Interviewer: The target is the DNA repair protein MmcB-related protein from an Alphaproteobacteria bacterium: MLASSAIPDARALARGAGRLLADHGFACLGEFRLGNGRRADLAGIDERGRVVIVEIKCSLADYRADRKWPDYLGYCDLFYFAVGAGFPRRELEAAAARPDLSGLIVADGFGGAILRAAAERPLAPARRRALLVRFARTAASRLDLRADPRL

The starting minibinder is: MSEKEKKIKEQFEKLMEYFKKNGIKPKNQIEFAKAFFDYFEEQGIKTLTPETFQLYRQLYKLYKFYQKKKQ

A model of the two together, with the target as the first chain:
Amino acid sequence: MLASSAIPDARALARGAGRLLADHGFACLGEFRLGNGRRADLAGIDERGRVVIVEIKCSLADYRADRKWPDYLGYCDLFYFAVGAGFPRRELEAAAARPDLSGLIVADGFGGAILRAAAERPLAPARRRALLVRFARTAASRLDLRADPRL
Amino acid sequence: MSEKEKKIKEQFEKLMEYFKKNGIKPKNQIEFAKAFFDYFEEQGIKTLTPETFQLYRQLYKLYKFYQKKKQ
């Protein structure tokens, strides 16, 4: 067992953030592809059809280099940054992170906590319908492949 | 009571004293989490560890338990 890993990788953060969101009523998929071609690190839906997207930042350098994360804002009702150990959380309180819109999750590989609630910005009905259909088809396809792996 | 349980209870009491001293009364998980992590940051703990997350989970369970007993 290698117990001394200092910074969790994106898979571990996605797992912890996913568990946190499940506790809040969301069913989640990792690496969810949107209609605009972008791939969300984690996306979830709840029983009311709300869509959450989580953008995982493993380091400050990754955050500062990413100029495309705002593309997700039009594809979810709730948007969260998720960070782990060693990330300087106060960087996500600055205006560039849009704390008026974005929420903040801190996570490890076992779970997490919401430290700032995302502002809910309802999707237009047509966009919501398309996203929910895409989510369902993605989930069904992944389940089918797990049960019947094709070539 | 195990030694781990005694330490968790001591940490919980310290956190509740911090809440009382600062007028903090968390109404939900988000408010509790923010207050918890702010508390540890004020103690000079700037870097989160798996142990800190485990403590958060345990103290939040206790907080919910005692809020239920208060009705």
């Amino acid at each position: 067992m290698l117990a001394s890993s200092a910074i969790p990788d994106a898979r571990a953060l996605a797992r912890g953030a996913g568990r946190l969101l499940a506790d809040h009523g969301f069913a989640c998929l990792g690496e969810f592809r949107l209609g605009n071609g972008r791939r969300a690190d984690l996306a979830g839906i709840d029983e009311r059809g709300r869509v959450v997207i989580v953008e995982i930042k493993c380091s400050l350098a990754d955050y500062r280099a990413d100029r495309k994360w705002p593309d997700y804002l039009g594809y979810c009702d709730l948007f969260y940054f998720a960070v782990g150990a060693g990330f300087p959380r106060r960087e996500l309180e600055a205006a560039a992170a849009r704390p008026d819109l974005s929420g903040l999750i801190v996570a490890d590989g076992f779970g997490g906590a919401i430290l700032r609630a995302a502002a809910e910005r309802p999707l237009a009905p047509a966009r919501r319908r398309a996203l929910l259909v895409r989510f369902a088809r993605t989930a069904a396809s992944r389940l089918d492949l797990r049960a019947d792996p094709r070539l | 009571m195990s030694e781990k349980e005694k330490k968790i209870k001591e940490q919980f009491e310290k956190l509740m004293e911090y809440f009382k001293k600062n007028g903090i009364k968390p109404k939900n998980q988000i408010e509790f989490a923010k207050a918890f992590f702010d508390y540890f940051e004020e103690q000079g703990i700037k870097t989160l560890t798996p142990e800190t997350f485990q403590l958060y989970r345990q103290l939040y369970k206790l907080y919910k338990f005692y809020q239920k007993k208060k009705q």

Designer: All structures and binding outcomes here are computed predictions, with no experiment behind them.

Interviewer: The first step is F53L/R57V, in the binder's third helix. F53 rests against target V106, D108 and G112, while R57 forms a salt bridge with D108. How does the pair alter recognition?

Designer: Predicted recognition worsens, so the starting design remains the reference. No reliable bound arrangement emerges. Losing the ring's broad surface or the charge pair could be responsible, but their effects cannot be separated here.

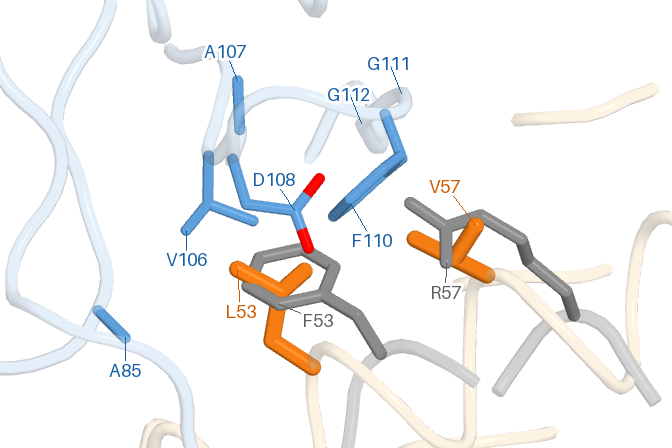
F53L/R57V near target V106, D108 and G112, with old side chains gray, new ones orange and target residues blue. Only one of the repeated predictions is pictured each time, with dashes for its possible hydrogen bonds; the text counts only contacts that most of the models share.

Interviewer: Binder K69, late in helix 3, has no lasting contact with the target. Would K69E be expected to raise or lower binding?

Designer: Raise it, the prediction says, and this becomes the reference. E69 also makes no lasting contact, but the binder shifts: its I30 gains target L115 and R116, and its K34 pairs with target E93. How the distant charge reversal produces that shift is unclear.

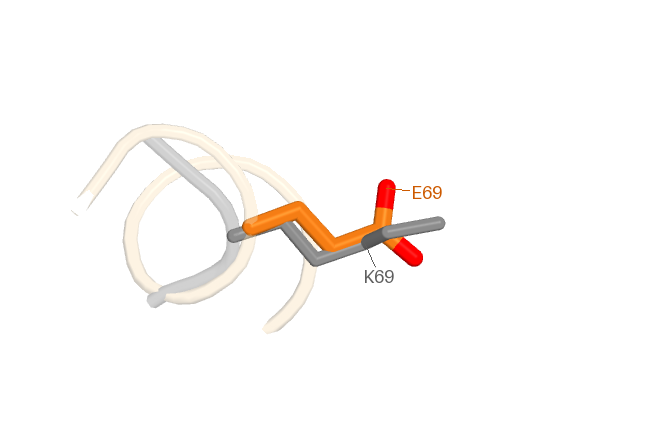
K69E, with the old binder laid onto the new pose and no target residue close enough to draw.

Interviewer: In helix 2, binder F37 lies against target V106, A113 and L115, and its backbone hydrogen-bonds to R89. What would you expect F37D to do to binding strength?

Designer: Probably weaken it, so F37 stays. D37 only grazes target R89, and the binder moves, gaining some contacts but giving up those that came with K69E. A short, charged side chain is probably a poor cover for this hydrophobic patch.

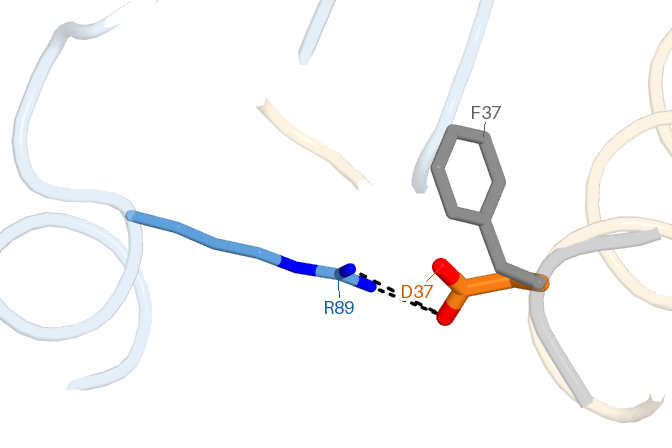
F37D beside target R89, with the old binder laid onto the new pose.

Interviewer: Binder T52, in helix 3, has no consistent target partner. Might T52E be expected to bind more poorly?

Designer: No, it is predicted to bind far better and becomes the reference. E52 has no consistent partner either, but the pose changes. Binder Q29 now meets target A113 and I114 and hydrogen-bonds to the I114 backbone, while some links to target R116, E93 and R89 disappear. The benefit appears indirect.

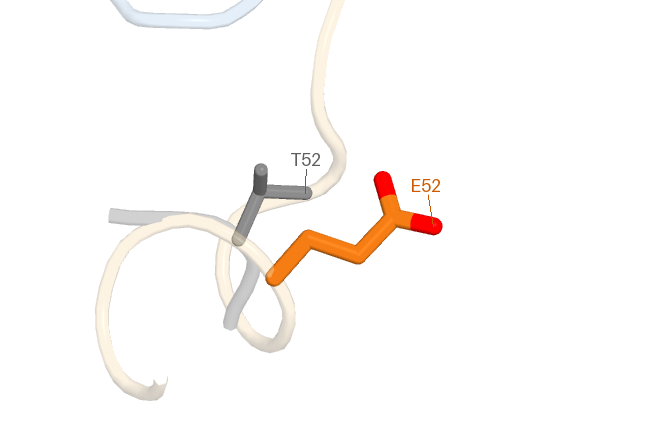
T52E, with the old binder overlaid on the new pose and no target residue within drawing distance.

Interviewer: Binder F53 now touches target A85, V106, A107, D108, G112 and A113. Is the F53T variant predicted to be a tighter or a looser binder?

Designer: Much looser in the prediction, so it is dropped. The complex has no dependable arrangement. Threonine presumably cannot replace the ring's wide packing surface with the rest of the binder as it stands.

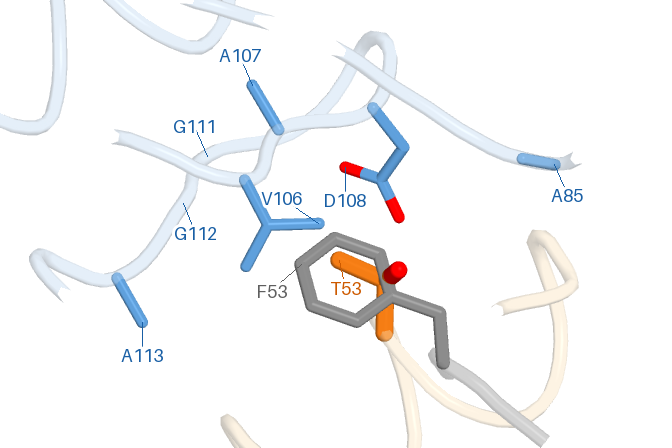
F53T among target A85, V106, A107, D108, G112 and A113.

Interviewer: Binder Q29, in helix 2, sits against target A113 and I114 and hydrogen-bonds to the latter's backbone. How does Q29W alter recognition?

Designer: Modelled recognition worsens sharply, and Q29 stays. The binder cannot be placed with confidence. Glutamine's slim amide suits the exposed backbone of a strand, whereas tryptophan may be too bulky to make the same approach.

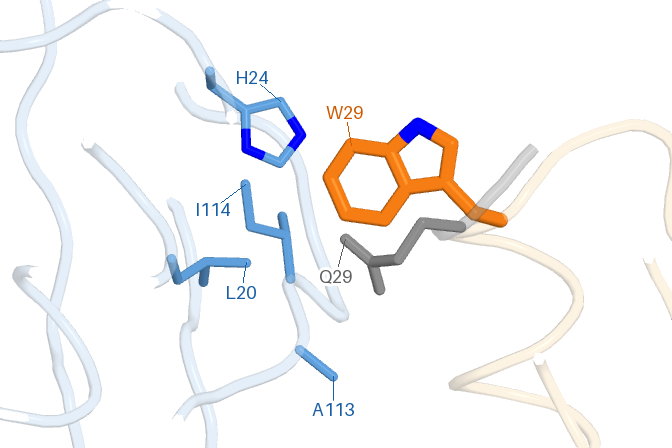
Q29W near target L20, H24, A113 and I114.

Interviewer: In the binder's third helix, Q54 brushes target F110 and R57 pairs with target D108. Is Q54Y/R57I predicted to raise or lower binding?

Designer: It is expected to lower it a great deal, so neither substitution is kept. No trustworthy pose appears. Both variants that replace R57 lose ground, which suggests its salt bridge matters in these designs, although each carries another substitution that could be responsible.

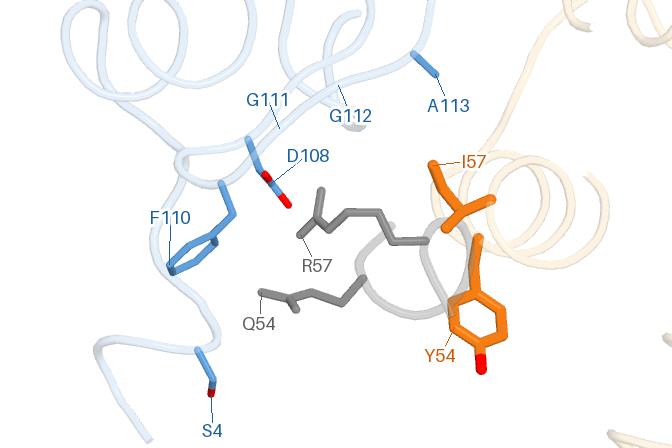
Q54Y/R57I near target D108, F110, G111 and G112.

Interviewer: Binder P50, in the loop before helix 3, lightly touches target S4, and binder F53 still covers the patch around target V106 and G112. What should P50G/F53T do to predicted binding strength?

Designer: Probably strengthen it, and the pair joins the reference. G50 skims target D108, G109 and F110. T53 nestles against target A107, D108, G111 and G112, hydrogen-bonding to D108 through both side chain and backbone, and also to the G111 backbone. As the binder shifts, its A33 gains target L115 and its F37 gains target A85 and R89, while its Q29 releases the strand.

F53T alone does badly from the same reference, so threonine's success depends on P50G. Trading rigid proline for flexible glycine may let it reach its polar partners. The effect of P50G alone is unknown.

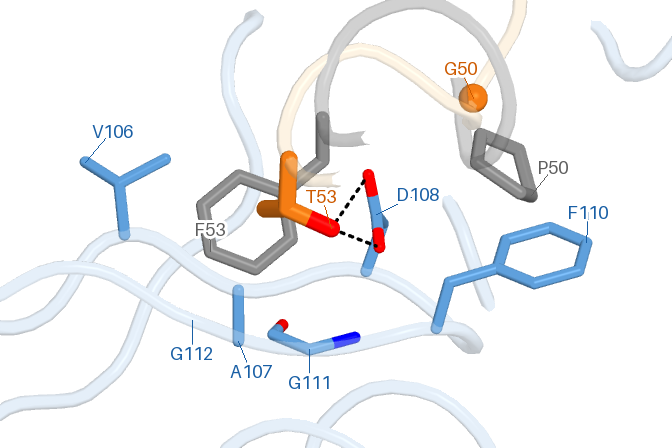
P50G/F53T near target A107, D108, F110 and G111, with the old binder laid onto the new pose.

Interviewer: Binder G50 makes only glancing contact with target D108, G109 and F110. Might G50Y be expected to bind more poorly?

Designer: Yes, far poorer binding is expected, and G50 stays. Y50 does lean on target F110, and binder E41 gains a salt bridge to target R90, so the contacts do not explain the loss. The loop may need a backbone shape that glycine adopts more easily.

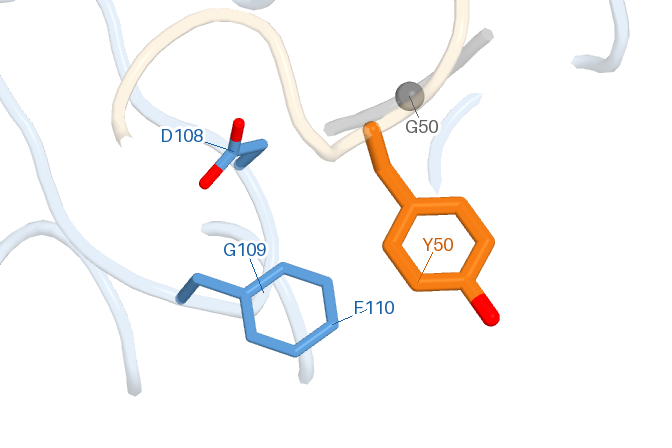
G50Y beside target D108, G109 and F110.

Interviewer: Binder I30, in helix 2, lies on target I114 and L115. Is I30T modelled as tighter or looser?

Designer: Neither; predicted affinity roughly matches the reference, which keeps I30. T30 retains L115 but loses I114, and binder G50 gains a backbone hydrogen bond with target A6. This position seems to tolerate a smaller, more polar branched side chain.

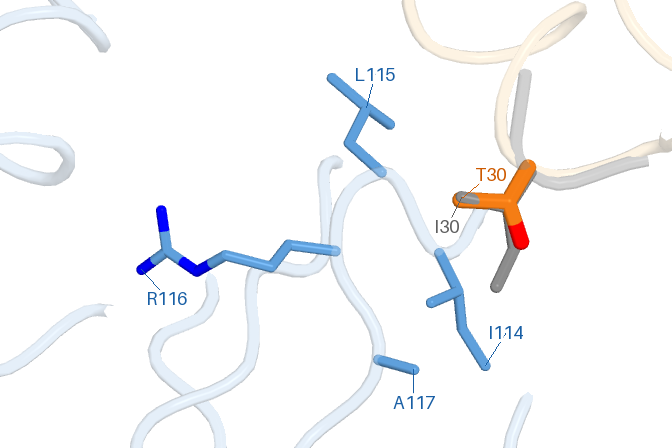
I30T alongside target I114, L115, R116 and A117.

Interviewer: Binder F12, in helix 1, makes no persistent target contact. How does F12Y alter recognition?

Designer: Computed recognition is essentially unchanged, and the reference stands. Y12 also stays out of the interface, so its added hydroxyl probably has nothing on the target to engage.

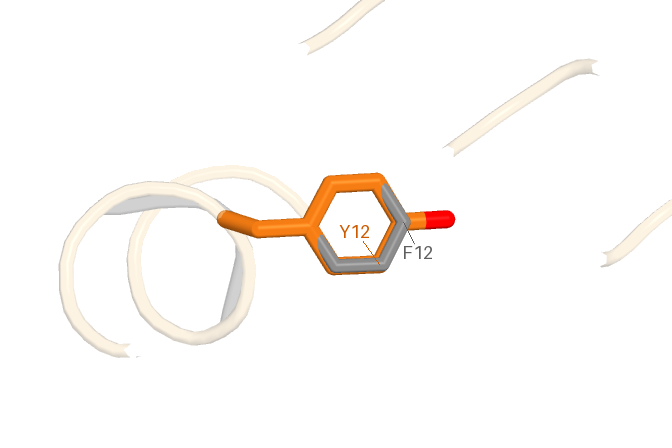
F12Y, with no target residue near enough to show.

Interviewer: Binder E51, in the loop, rests on target F110. Would E51F be expected to raise or lower binding?

Designer: Neither; predicted binding is about the same, so E51 stays. F51 touches the same F110. Two aromatic rings can pack well together, but here that apparently offers little over glutamate's contact.

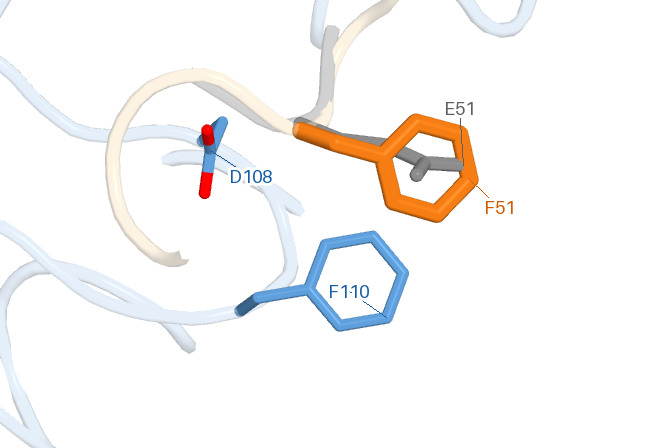
E51F near target D108 and F110.

Interviewer: Binder A33, in helix 2, sits against target L115. What do you expect from A33L?

Designer: Much weaker binding is predicted, so alanine is retained. No convincing complex emerges. The methyl group likely fits a tight space between helix and strand, where leucine would push the surfaces apart despite being hydrophobic.

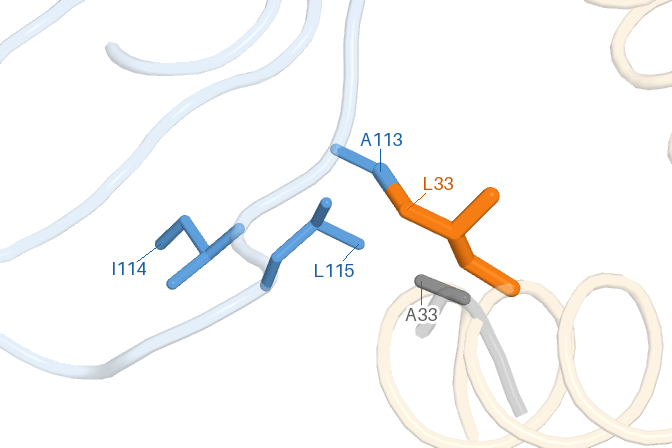
A33L beside target A113, I114 and L115.

Interviewer: Binder T53 fits against target A107 and G112 and hydrogen-bonds to D108 and G111. Might T53K be predicted to bind more poorly?

Designer: Yes, much poorer binding is expected, and T53 stays. The variant's placement is uncertain. Lysine could in principle pair with target D108, but it is probably too long to reproduce threonine's close hydrogen bonds.

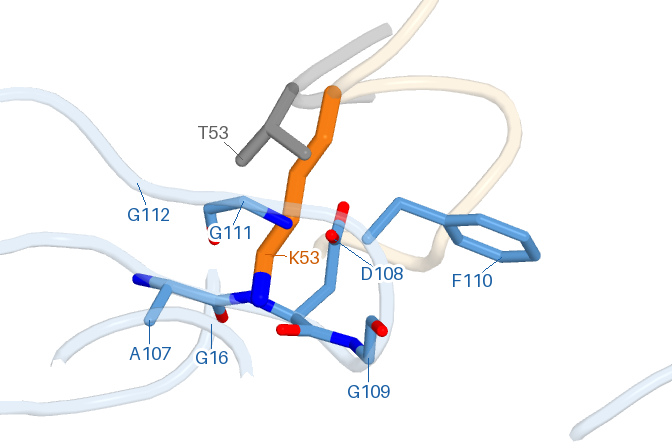
T53K near target A107, D108, G111 and G112, with the variant laid onto the earlier design's pose.

Interviewer: K34V/T53L replaces that same threonine along with binder K34, which just reaches target E93 and L115 from helix 2. Is it expected to be tighter or looser?

Designer: Far looser, by prediction, so both are discarded. V34 meets target L115, and L53 meets target V106, A107 and D108 without threonine's hydrogen bonds. The shifted binder gains salt bridges to target R90 and D108 but loses contacts at its own A33 and F37. The missing hydrogen bonds are a plausible cause, though K34V may contribute.

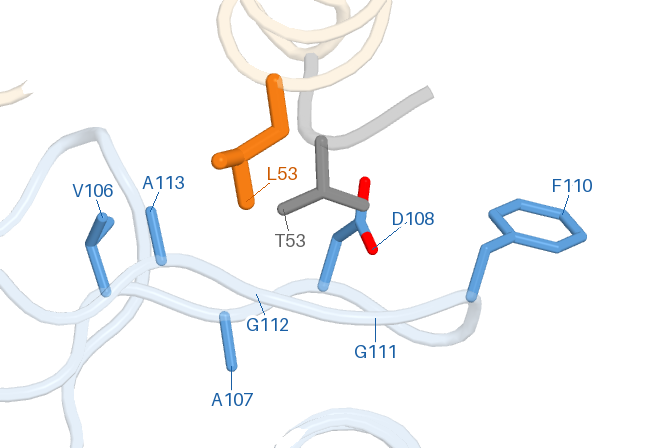
T53L among target V106, A107, D108, G111 and G112.

Interviewer: In the binder's loop, I45 grazes target A6 and G86, while G50 skims target D108 through F110. How does I45F/G50A alter recognition?

Designer: Predicted recognition worsens greatly, and the reference holds. There is no reliable pose to inspect. A need for glycine at position 50 would fit both this and G50Y, but the larger ring at 45 could also be at fault.

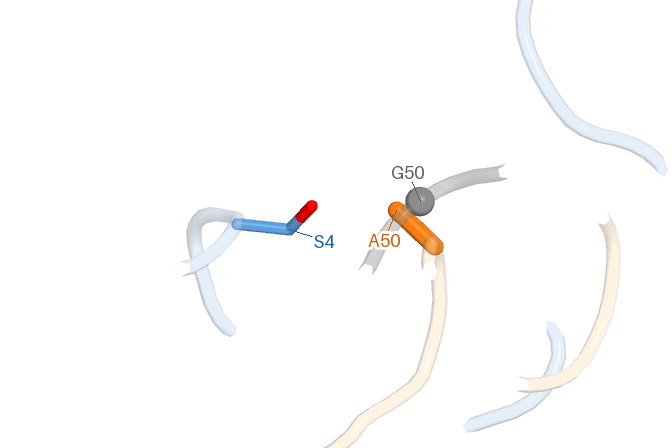
G50A near target S4.

Interviewer: Binder E41, in helix 2, forms a salt bridge with target R89. Is E41L predicted to raise or lower binding?

Designer: Most likely neither, so E41 remains. L41 gives up the charge pair and settles against target G86. Either that bridge contributes little or the new packing compensates.

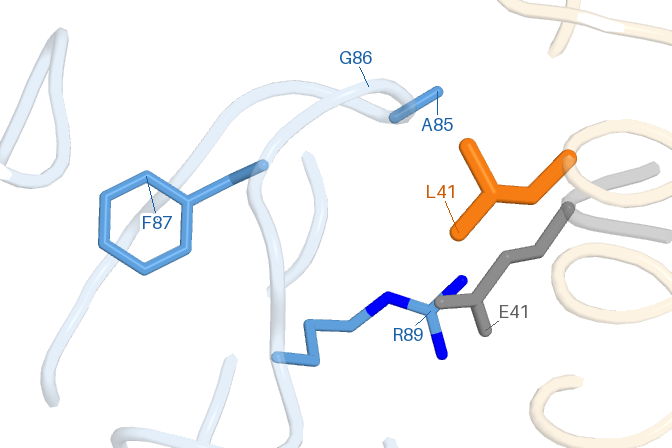
E41L near target A85, G86, F87 and R89.

Interviewer: Which design comes out best overall?

Designer: The one carrying P50G/T52E/F53T/K69E, predicted to bind far better than the start, with a confidently modelled interface: MSEKEKKIKEQFEKLMEYFKKNGIKPKNQIEFAKAFFDYFEEQGIKTLTGEETQLYRQLYKLYKFYQKEKQ

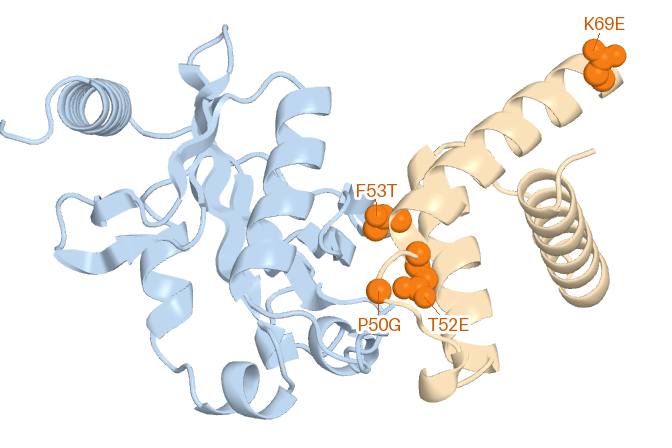
The final complex, with the target pale blue, the binder pale orange and side chains that differ from the start as orange spheres.

Interviewer: What does this target want from a binder?

Designer: The predictions favor hydrophobic cover for target A85, V106 and L115, supplied by a large ring at binder F37 and a small side chain at A33, with I30 and L48 alongside. At the target's turn from D108 to G112, they favor a compact hydrogen-bonding threonine at binder position 53, together with glycine at 50. They also favor glutamate at binder positions 52 and 69, for reasons the contacts leave unclear. In the final pose, E52 hydrogen-bonds through its backbone to target D108, despite their like charges.

Binder positions 12, 30, 41 and 51 tolerate the substitutions tried. The predictions argue against aspartate at 37, extra bulk at 33 or 50, lysine at 53, and tryptophan at 29 where glutamine holds the target's strand. Added contacts alone do not ensure better predicted binding, and a residue's value can depend on the loop next to it.